# Reading a nanobody interface, one edit at a time

The starting design is a 121-residue nanobody (VHH) that sits against a DUF2622 domain-containing protein, covering a helical stretch, part of a strand and the nearby loops.

Target sequence: MSKYIVRVELRDSESADYNELHEKMNAFGFYRFAKFTGSDDFYNLPDAEYMFYGTKATETVSYVGHLAKNVAEKIRKNPKVVVTEVKDLFQLGLDKF

Starting nanobody: QVQLVESGGGLVQPGGSLRLSCAASGFDFSEYGMNWVRQPPGKGLEWVSGITLDGLFTTYADSVEGRFTIIRDNDKKMVYLQMTSLKTEDTAVYYCARYSASSRLGFFSHEGQGTQVTVSS

Predicted structure:
Amino acid sequence: MSKYIVRVELRDSESADYNELHEKMNAFGFYRFAKFTGSDDFYNLPDAEYMFYGTKATETVSYVGHLAKNVAEKIRKNPKVVVTEVKDLFQLGLDKF
Amino acid sequence: QVQLVESGGGLVQPGGSLRLSCAASGFDFSEYGMNWVRQPPGKGLEWVSGITLDGLFTTYADSVEGRFTIIRDNDKKMVYLQMTSLKTEDTAVYYCARYSASSRLGFFSHEGQGTQVTVSS
């Protein structure tokens, strides 16, 4: 299983657009929370960040990136998307789930 | 009115199996990802599993991977959680949930009372 942190920034957006983004992203398997090293608790990710779990070899950084971009484009054109495959996760100051 | 009704919980011995059901109504079910979350005794909510709107992708917390299976039926507006190889640490109230940006639980709306799963030897 691969873990991806996905960051999405909408262009020309209003605050309500991010509410819709979060709902649409969750529908396609992007989660606004994750478990971090040193805790059994889940924590809410910072705004515009998502966790995606890759369970198939075809779910690469580029696959995940294209999927995230396609979802975000339902809301605003040409979103900024960065995908990072992560080995480990650490946080300070996040709110518990 | 959004309504999620969980059922299928019970008392089971370690290594046992249960199938939880969730009946959904009051929203466009096929447009939402669905999730199972649980609340162990004296602890906060813990995410268990999620399924995409079309059912093509399923995701599991590490603690349940390989033991639990999430399934959805969009025609019947149902979500299921097939649980096997149950452990005492799986003891919790289980809720099905959809993501909602306006939910009082941050990102998930769990409108039902949940279903109790107790795993005890």
């Amino acid at each position: 299983m691969s873990k991806y942190i996905v960051r999405v920034e909408l262009r020309d957006s209003e605050s309500a657009d991010y509410n819709e983004l979060h709902e649409k992203m969750n529908a396609f398997g992007f989660y606004r929370f994750a478990k971090f090293t040193g805790s059994d608790d889940f924590y809410n990710l910072p705004d515009a960040e998502y966790m995606f779990y890759g369970t198939k070899a075809t779910e690469t950084v580029s696959y995940v990136g294209h999927l995230a971009k396609n979802v975000a484009e339902k809301i605003r054109k040409n979103p900024k998307v960065v995908v990072t495959e992560v080995k480990d996760l650490f946080q300070l100051g996040l709110d518990k789930f | 009115q959004v309504q999620l009704v969980e059922s299928g919980g019970g008392l089971v011995q370690p290594g046992g199996s249960l199938r939880l059901s969730c009946a959904a109504s009051g929203f466009d079910f096929s447009e939402y990802g669905m999730n199972w979350v649980r609340q162990p005794p004296g602890k906060g909510l813990e995410w268990v599993s999620g399924i995409t709107l079309d059912g093509l992708f399923t995701t599991y917390a590490d603690s349940v991977e390989g033991r639990f299976t999430i399934i959805r039926d969009n025609d019947k507006k149902m979500v299921y959680l097939q649980m096997t190889s149950l452990k005492t640490e799986d003891t919790a109230v289980y809720y099905c949930a959809r993501y909602s940006a306006s939910s009082r639980l941050g990102f998930f709306s769990h409108e039902g009372q949940g279903t109790q799963v107790t795993v005890s030897s």

The structures and binding effects described here come from a structure prediction model, so they are plausible guesses and not measurements. Residues are numbered sequentially along each chain, without an antibody numbering scheme.

The binder's T52 and L53 rest on target A27 and F28, while its Y99 and A101 lie along the same helical stretch, around target N19, H22 and E23. Binder T59 meets target Y31 and Y53. Together, binder L45, W47 and F108 cover an aromatic surface formed by target Y31, F33, F42 and F97.

Each variant makes one edit to the current lead, which at first is the starting design.

## 1. F57H

Binder F57 only grazes target K56, E59 and Y63. What happens when F57H puts a smaller, polar ring there?

By the model, the variant is far more likely to bind, and it becomes the current lead. H57 forms a hydrogen bond to the backbone of target Y53, in the strand. Histidine's ring nitrogens probably satisfy a backbone group to which phenylalanine can offer no partner.

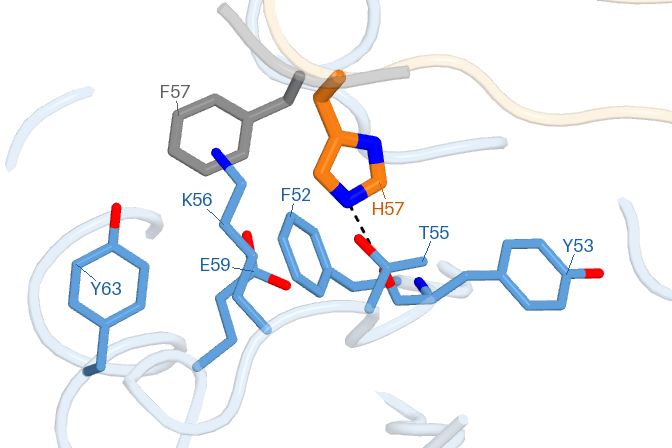
F57H beside target F52, Y53, K56 and E59, with the old side chain in gray, the new one in orange and target residues in blue. Dashes in these pictures mark polar contacts in a single prediction; the discussion ignores those that don't recur across predictions.

## 2. L105H

Binder L105 has no consistent contact with the target. Can L105H make a difference?

It can: the model finds this variant more likely to bind, and the edit is carried forward. H105 only brushes target N44, which explains little, though a polar ring may suit an exposed position better than leucine does.

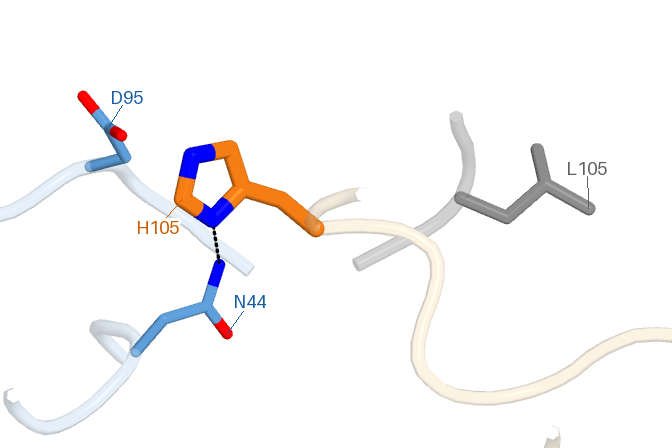
L105H near target N44 and D95, with the old binder laid onto the new pose.

## 3. L53I

Binder L53 lies against target A27 and F28, and its backbone hydrogen-bonds to that of A27. Does moving the side chain's branch point with L53I matter?

The predicted chance of binding is about the same, so the current lead keeps leucine. I53 makes the same contacts, as might be expected of a similar side chain on an unchanged backbone. Elsewhere, binder Y32 gains a hydrogen bond to target E23, while binder D62 loses a salt bridge with target K35.

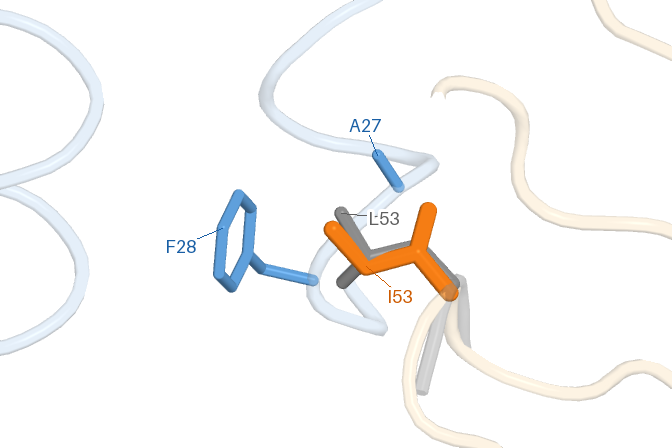
L53I next to target A27 and F28.

## 4. H57L

In the current lead, H57 leans on target F52 as well as bonding to the backbone of target Y53. How does the nonpolar edit H57L fare?

The variant is less likely to bind, by the model, and histidine stays. L57 still touches target F52, but its side chain cannot make a hydrogen bond. This suggests that packing supplies only part of histidine's value.

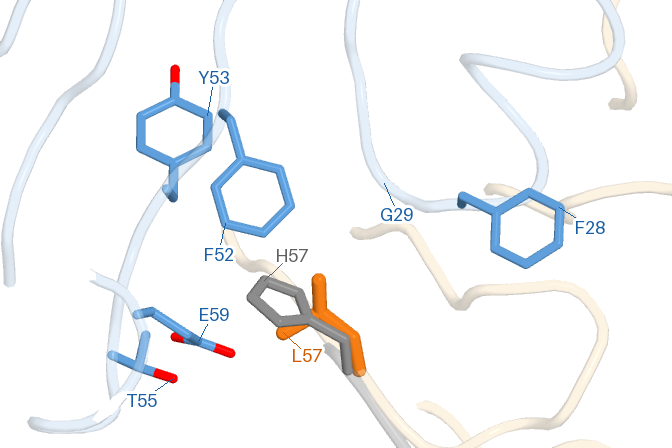
H57L with target F52, Y53, T55 and E59.

## 5. E31Q

Binder E31 makes only glancing contact with target A27. What follows when E31Q removes its charge but keeps its shape?

The model sees essentially no change in the likelihood of binding, and the edit is left behind. Q31 skims target A27 just as lightly, so the charge seems unimportant here. The salt bridge from binder D62 to target K35 again disappears without evident cost.

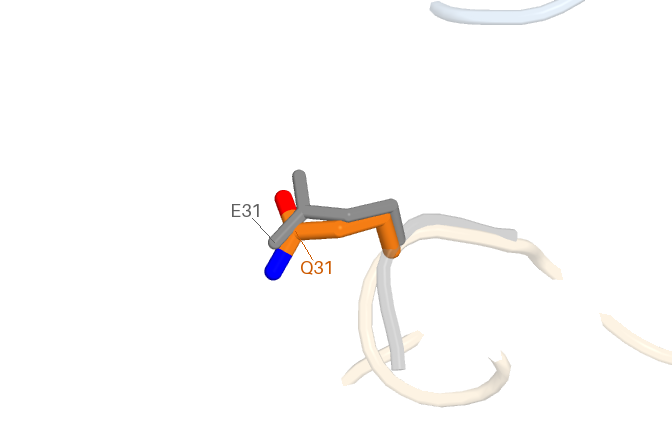
E31Q, with no target residue close enough to be drawn.

## 6. T59Y

Binder T59 sits against target Y31 and Y53. What does T59Y do by adding another aromatic ring to that group?

Binding becomes less likely in the prediction, so threonine remains. Y59 keeps both neighbors and reaches target G29, while binder N35 and H57 gain hydrogen bonds to target Y31 and E59, respectively. However, binder H57 loses its bond to the target Y53 backbone, and binder T52 leaves target A27. The large ring seems to buy new contacts at the expense of more useful ones.

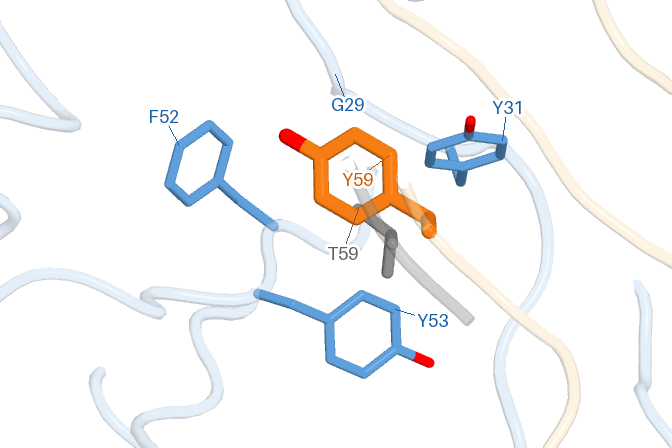
T59Y among target G29, Y31, F52 and Y53.

## 7. T52R

Binder T52 is tucked against target A27 and F28. How does this spot respond to the long, positive side chain of T52R?

The model makes this variant far less likely to bind, and it is dropped. R52 forms a salt bridge with target E59, hydrogen-bonds to the target F28 backbone and touches target F28, G29 and F52. Binder T59 also gains a hydrogen bond to target Y31, and binder A101 meets target H22.

Yet position 52 no longer rests on target A27, and binder H57 again loses its bond to target Y53. Arginine probably crowds a site that favors a compact residue.

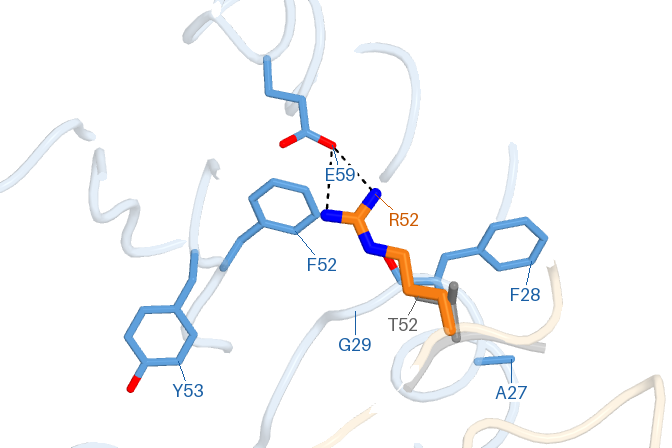
T52R with target A27, F28, G29, F52 and E59.

## 8. T59E

Binder T59 is small and neutral where it meets target Y31 and Y53. What if T59E makes it longer and negatively charged?

This variant is predicted to be less likely to bind, and the current lead stands. The glutamate touches the same tyrosines, so the contacts do not explain the drop. Extra length, or the cost of partly burying a charge, may be responsible.

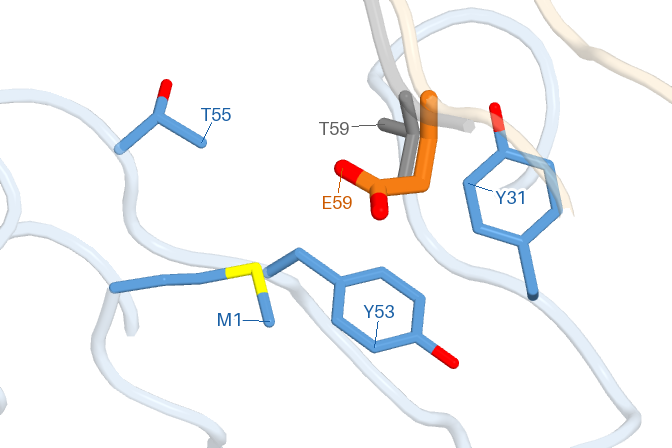
T59E near target Y31, Y53 and T55.

## 9. G33F

Binder G33, which has no side chain, just reaches target N26 and A27. What comes of placing a ring there with G33F?

By the model, binding is far less likely, so glycine is kept. The new phenylalanine contacts target N26, G29 and Y31, but the nanobody shifts. Binder L53 loses its backbone bond to target A27 and its contact with target F28, and binder A61 parts from target F42. Glycine apparently lets the two proteins approach closely.

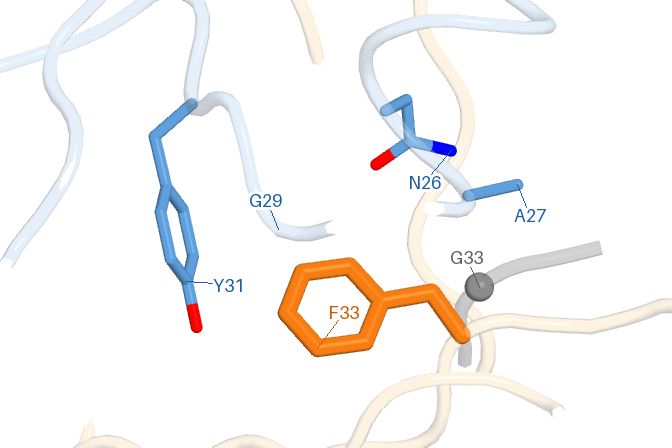
G33F beside target N26, A27, G29 and Y31.

## 10. G50D

Binder G50 is in faint contact with target Y31. How does G50D, which adds a short acidic side chain, compare?

It leaves the design far less likely to bind, according to the model, and is not adopted. The prediction settles on no reliable placement for the nanobody, so new contacts cannot be read. One possibility is that aspartate lacks both room and access to water beside target Y31.

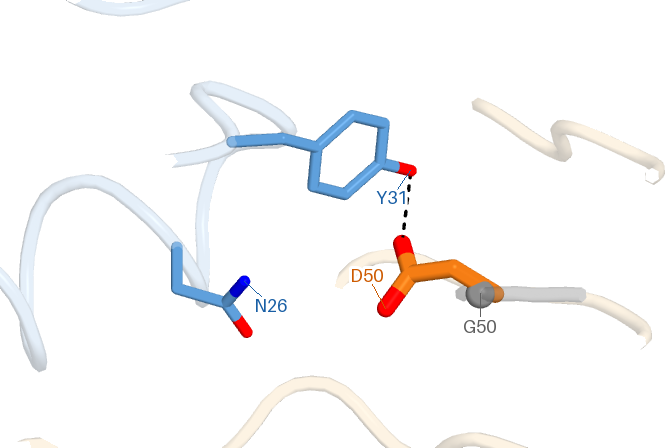
G50D with target N26 and Y31.

## 11. T59L

Binder T59 offers a hydroxyl and a methyl group near target Y31 and Y53. Does the purely hydrocarbon side chain of T59L suit those rings?

The model rates the variant less likely to bind, and T59 stays. Leucine keeps both tyrosine contacts, but binder A61 comes away from target F42. Aromatic, acidic and aliphatic replacements all fall short, which points to their larger size as a shared problem.

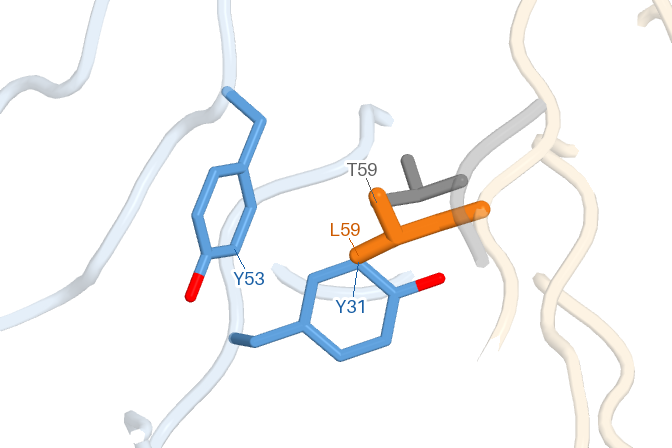
T59L against target Y31 and Y53.

## 12. H57M

Binder H57 combines contact with target F52 and a bond to the target Y53 backbone. Can the flexible side chain of H57M serve here?

With methionine, binding is predicted to be less likely, and the current lead is unchanged. M57 reaches target F52 but lacks the hydrogen bond, just as leucine does. Flexibility seems no substitute for a well-placed polar atom.

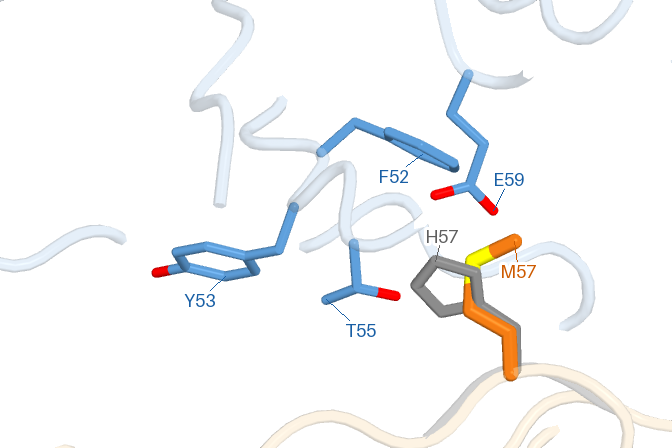
H57M alongside target F52, Y53, T55 and E59.

## 13. F107V

In the current lead, F107 lies on target R32 and N44. What is the effect of shrinking it with F107V?

The variant is about as likely to bind as before, by the model, so phenylalanine is retained. V107 has no lasting contact with the target. The ring's contacts with these polar loop residues therefore appear to contribute little.

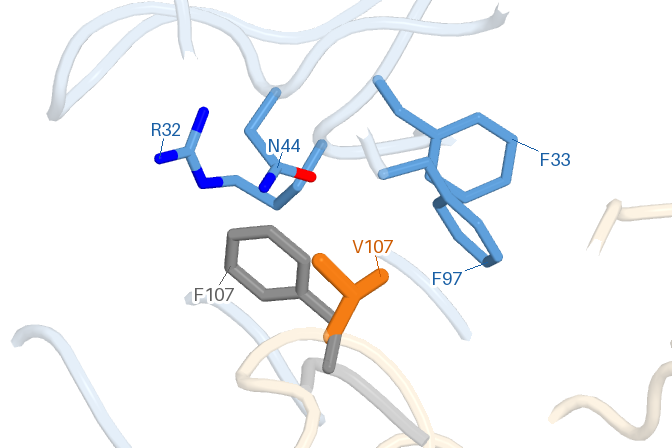
F107V near target R32, F33, N44 and F97.

## 14. F108L

Binder F108 nestles against target F33 and F97. What happens when F108L trades its ring for a smaller hydrophobic group?

The model judges the variant more likely to bind, and it becomes the current lead. L108 keeps both partners. Elsewhere, binder Y32 gains a hydrogen bond to target E23, binder Y99 gains one to the target N19 backbone, and binder F107 meets target H22. Less bulk may let the nanobody settle more snugly against the helix.

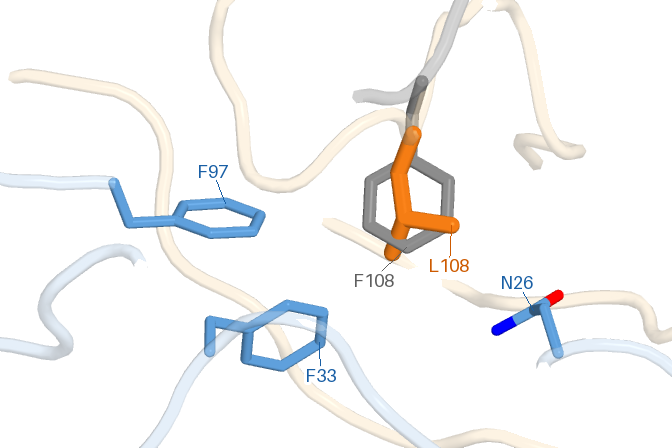
F108L with target N26, F33 and F97.

## 15. H57I

Binder H57 now touches target F52 and hydrogen-bonds to both target E59 and the target Y53 backbone. Where does the branched side chain of H57I leave the design?

It is far less likely to bind in the model's estimate, and histidine is kept. I57 holds on to target F52 but makes neither hydrogen bond, while binder Y99 picks up contact with target N26. The missing bonds probably explain much of the drop, and branching close to the backbone may add an awkward fit.

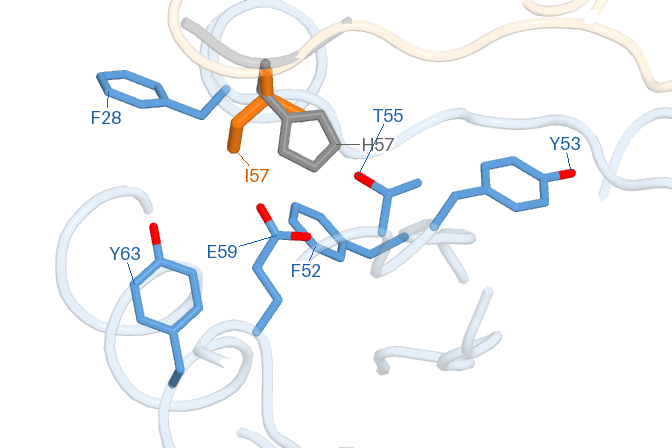
H57I among target F28, F52, Y53 and E59.

## 16. S109A

Binder S109 makes no regular contact with the target. Does removing its hydroxyl with S109A change anything?

The modelled likelihood of binding stays about level, and serine remains. A109 is equally uninvolved with the target, so the hydroxyl seems to play little part in the interface.

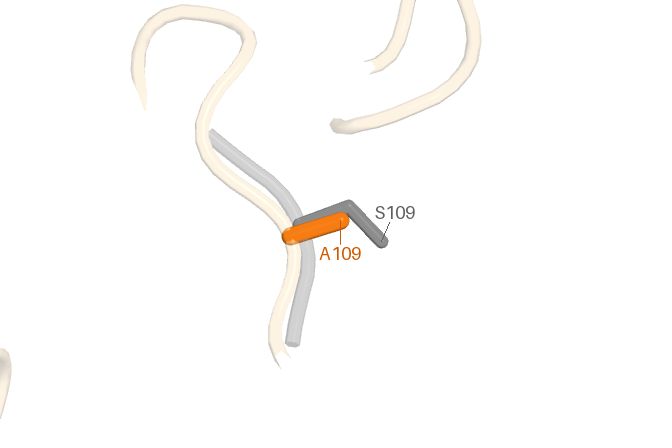
S109A, with no target residue near enough to show.

## What this target wants from a binder

The best design in the series is F57H/L105H/F108L. By the model, it is far more likely to bind than the start, and its interface is predicted with confidence.

Final nanobody: QVQLVESGGGLVQPGGSLRLSCAASGFDFSEYGMNWVRQPPGKGLEWVSGITLDGLHTTYADSVEGRFTIIRDNDKKMVYLQMTSLKTEDTAVYYCARYSASSRHGFLSHEGQGTQVTVSS

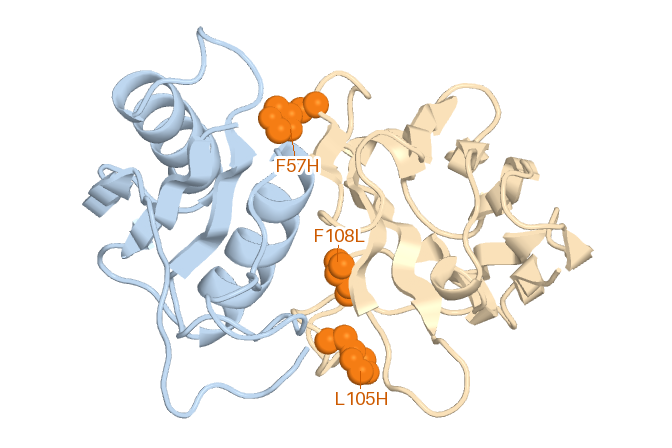
The whole final complex, with the target in pale blue, the binder in pale orange and the side chains that differ from the start as orange spheres.

At the target's strand, the predictions favor a residue that both packs and hydrogen-bonds. Binder H57 does this with target F52, Y53 and the nearby E59, and it outranks phenylalanine, leucine, methionine and isoleucine.

Around target A27, F28 and Y31, they favor small residues: glycine at binder positions 33 and 50, and threonine at 52 and 59. Leucine and isoleucine serve about equally at binder position 53, where the backbone bonds to target A27.

On the target's aromatic loop residues, the favored design offers hydrophobic cover, with leucine preferred to phenylalanine at binder position 108. Binder L45 and W47 share that surface, and binder Y32, Y99 and A101 line the helix, though no variant tests them. Histidine is preferred to leucine at binder position 105, and in the final complex it touches target F97 and bonds to its backbone. Binder positions 31, 107 and 109 tolerate the edits tried.

The predictions argue against a nonpolar side chain at binder position 57, and against added bulk at 33, 50, 52 or 59, even when it brings new contacts. They favor keeping the close fit that preserves the hydrogen bonds to the target backbone at A27 and Y53.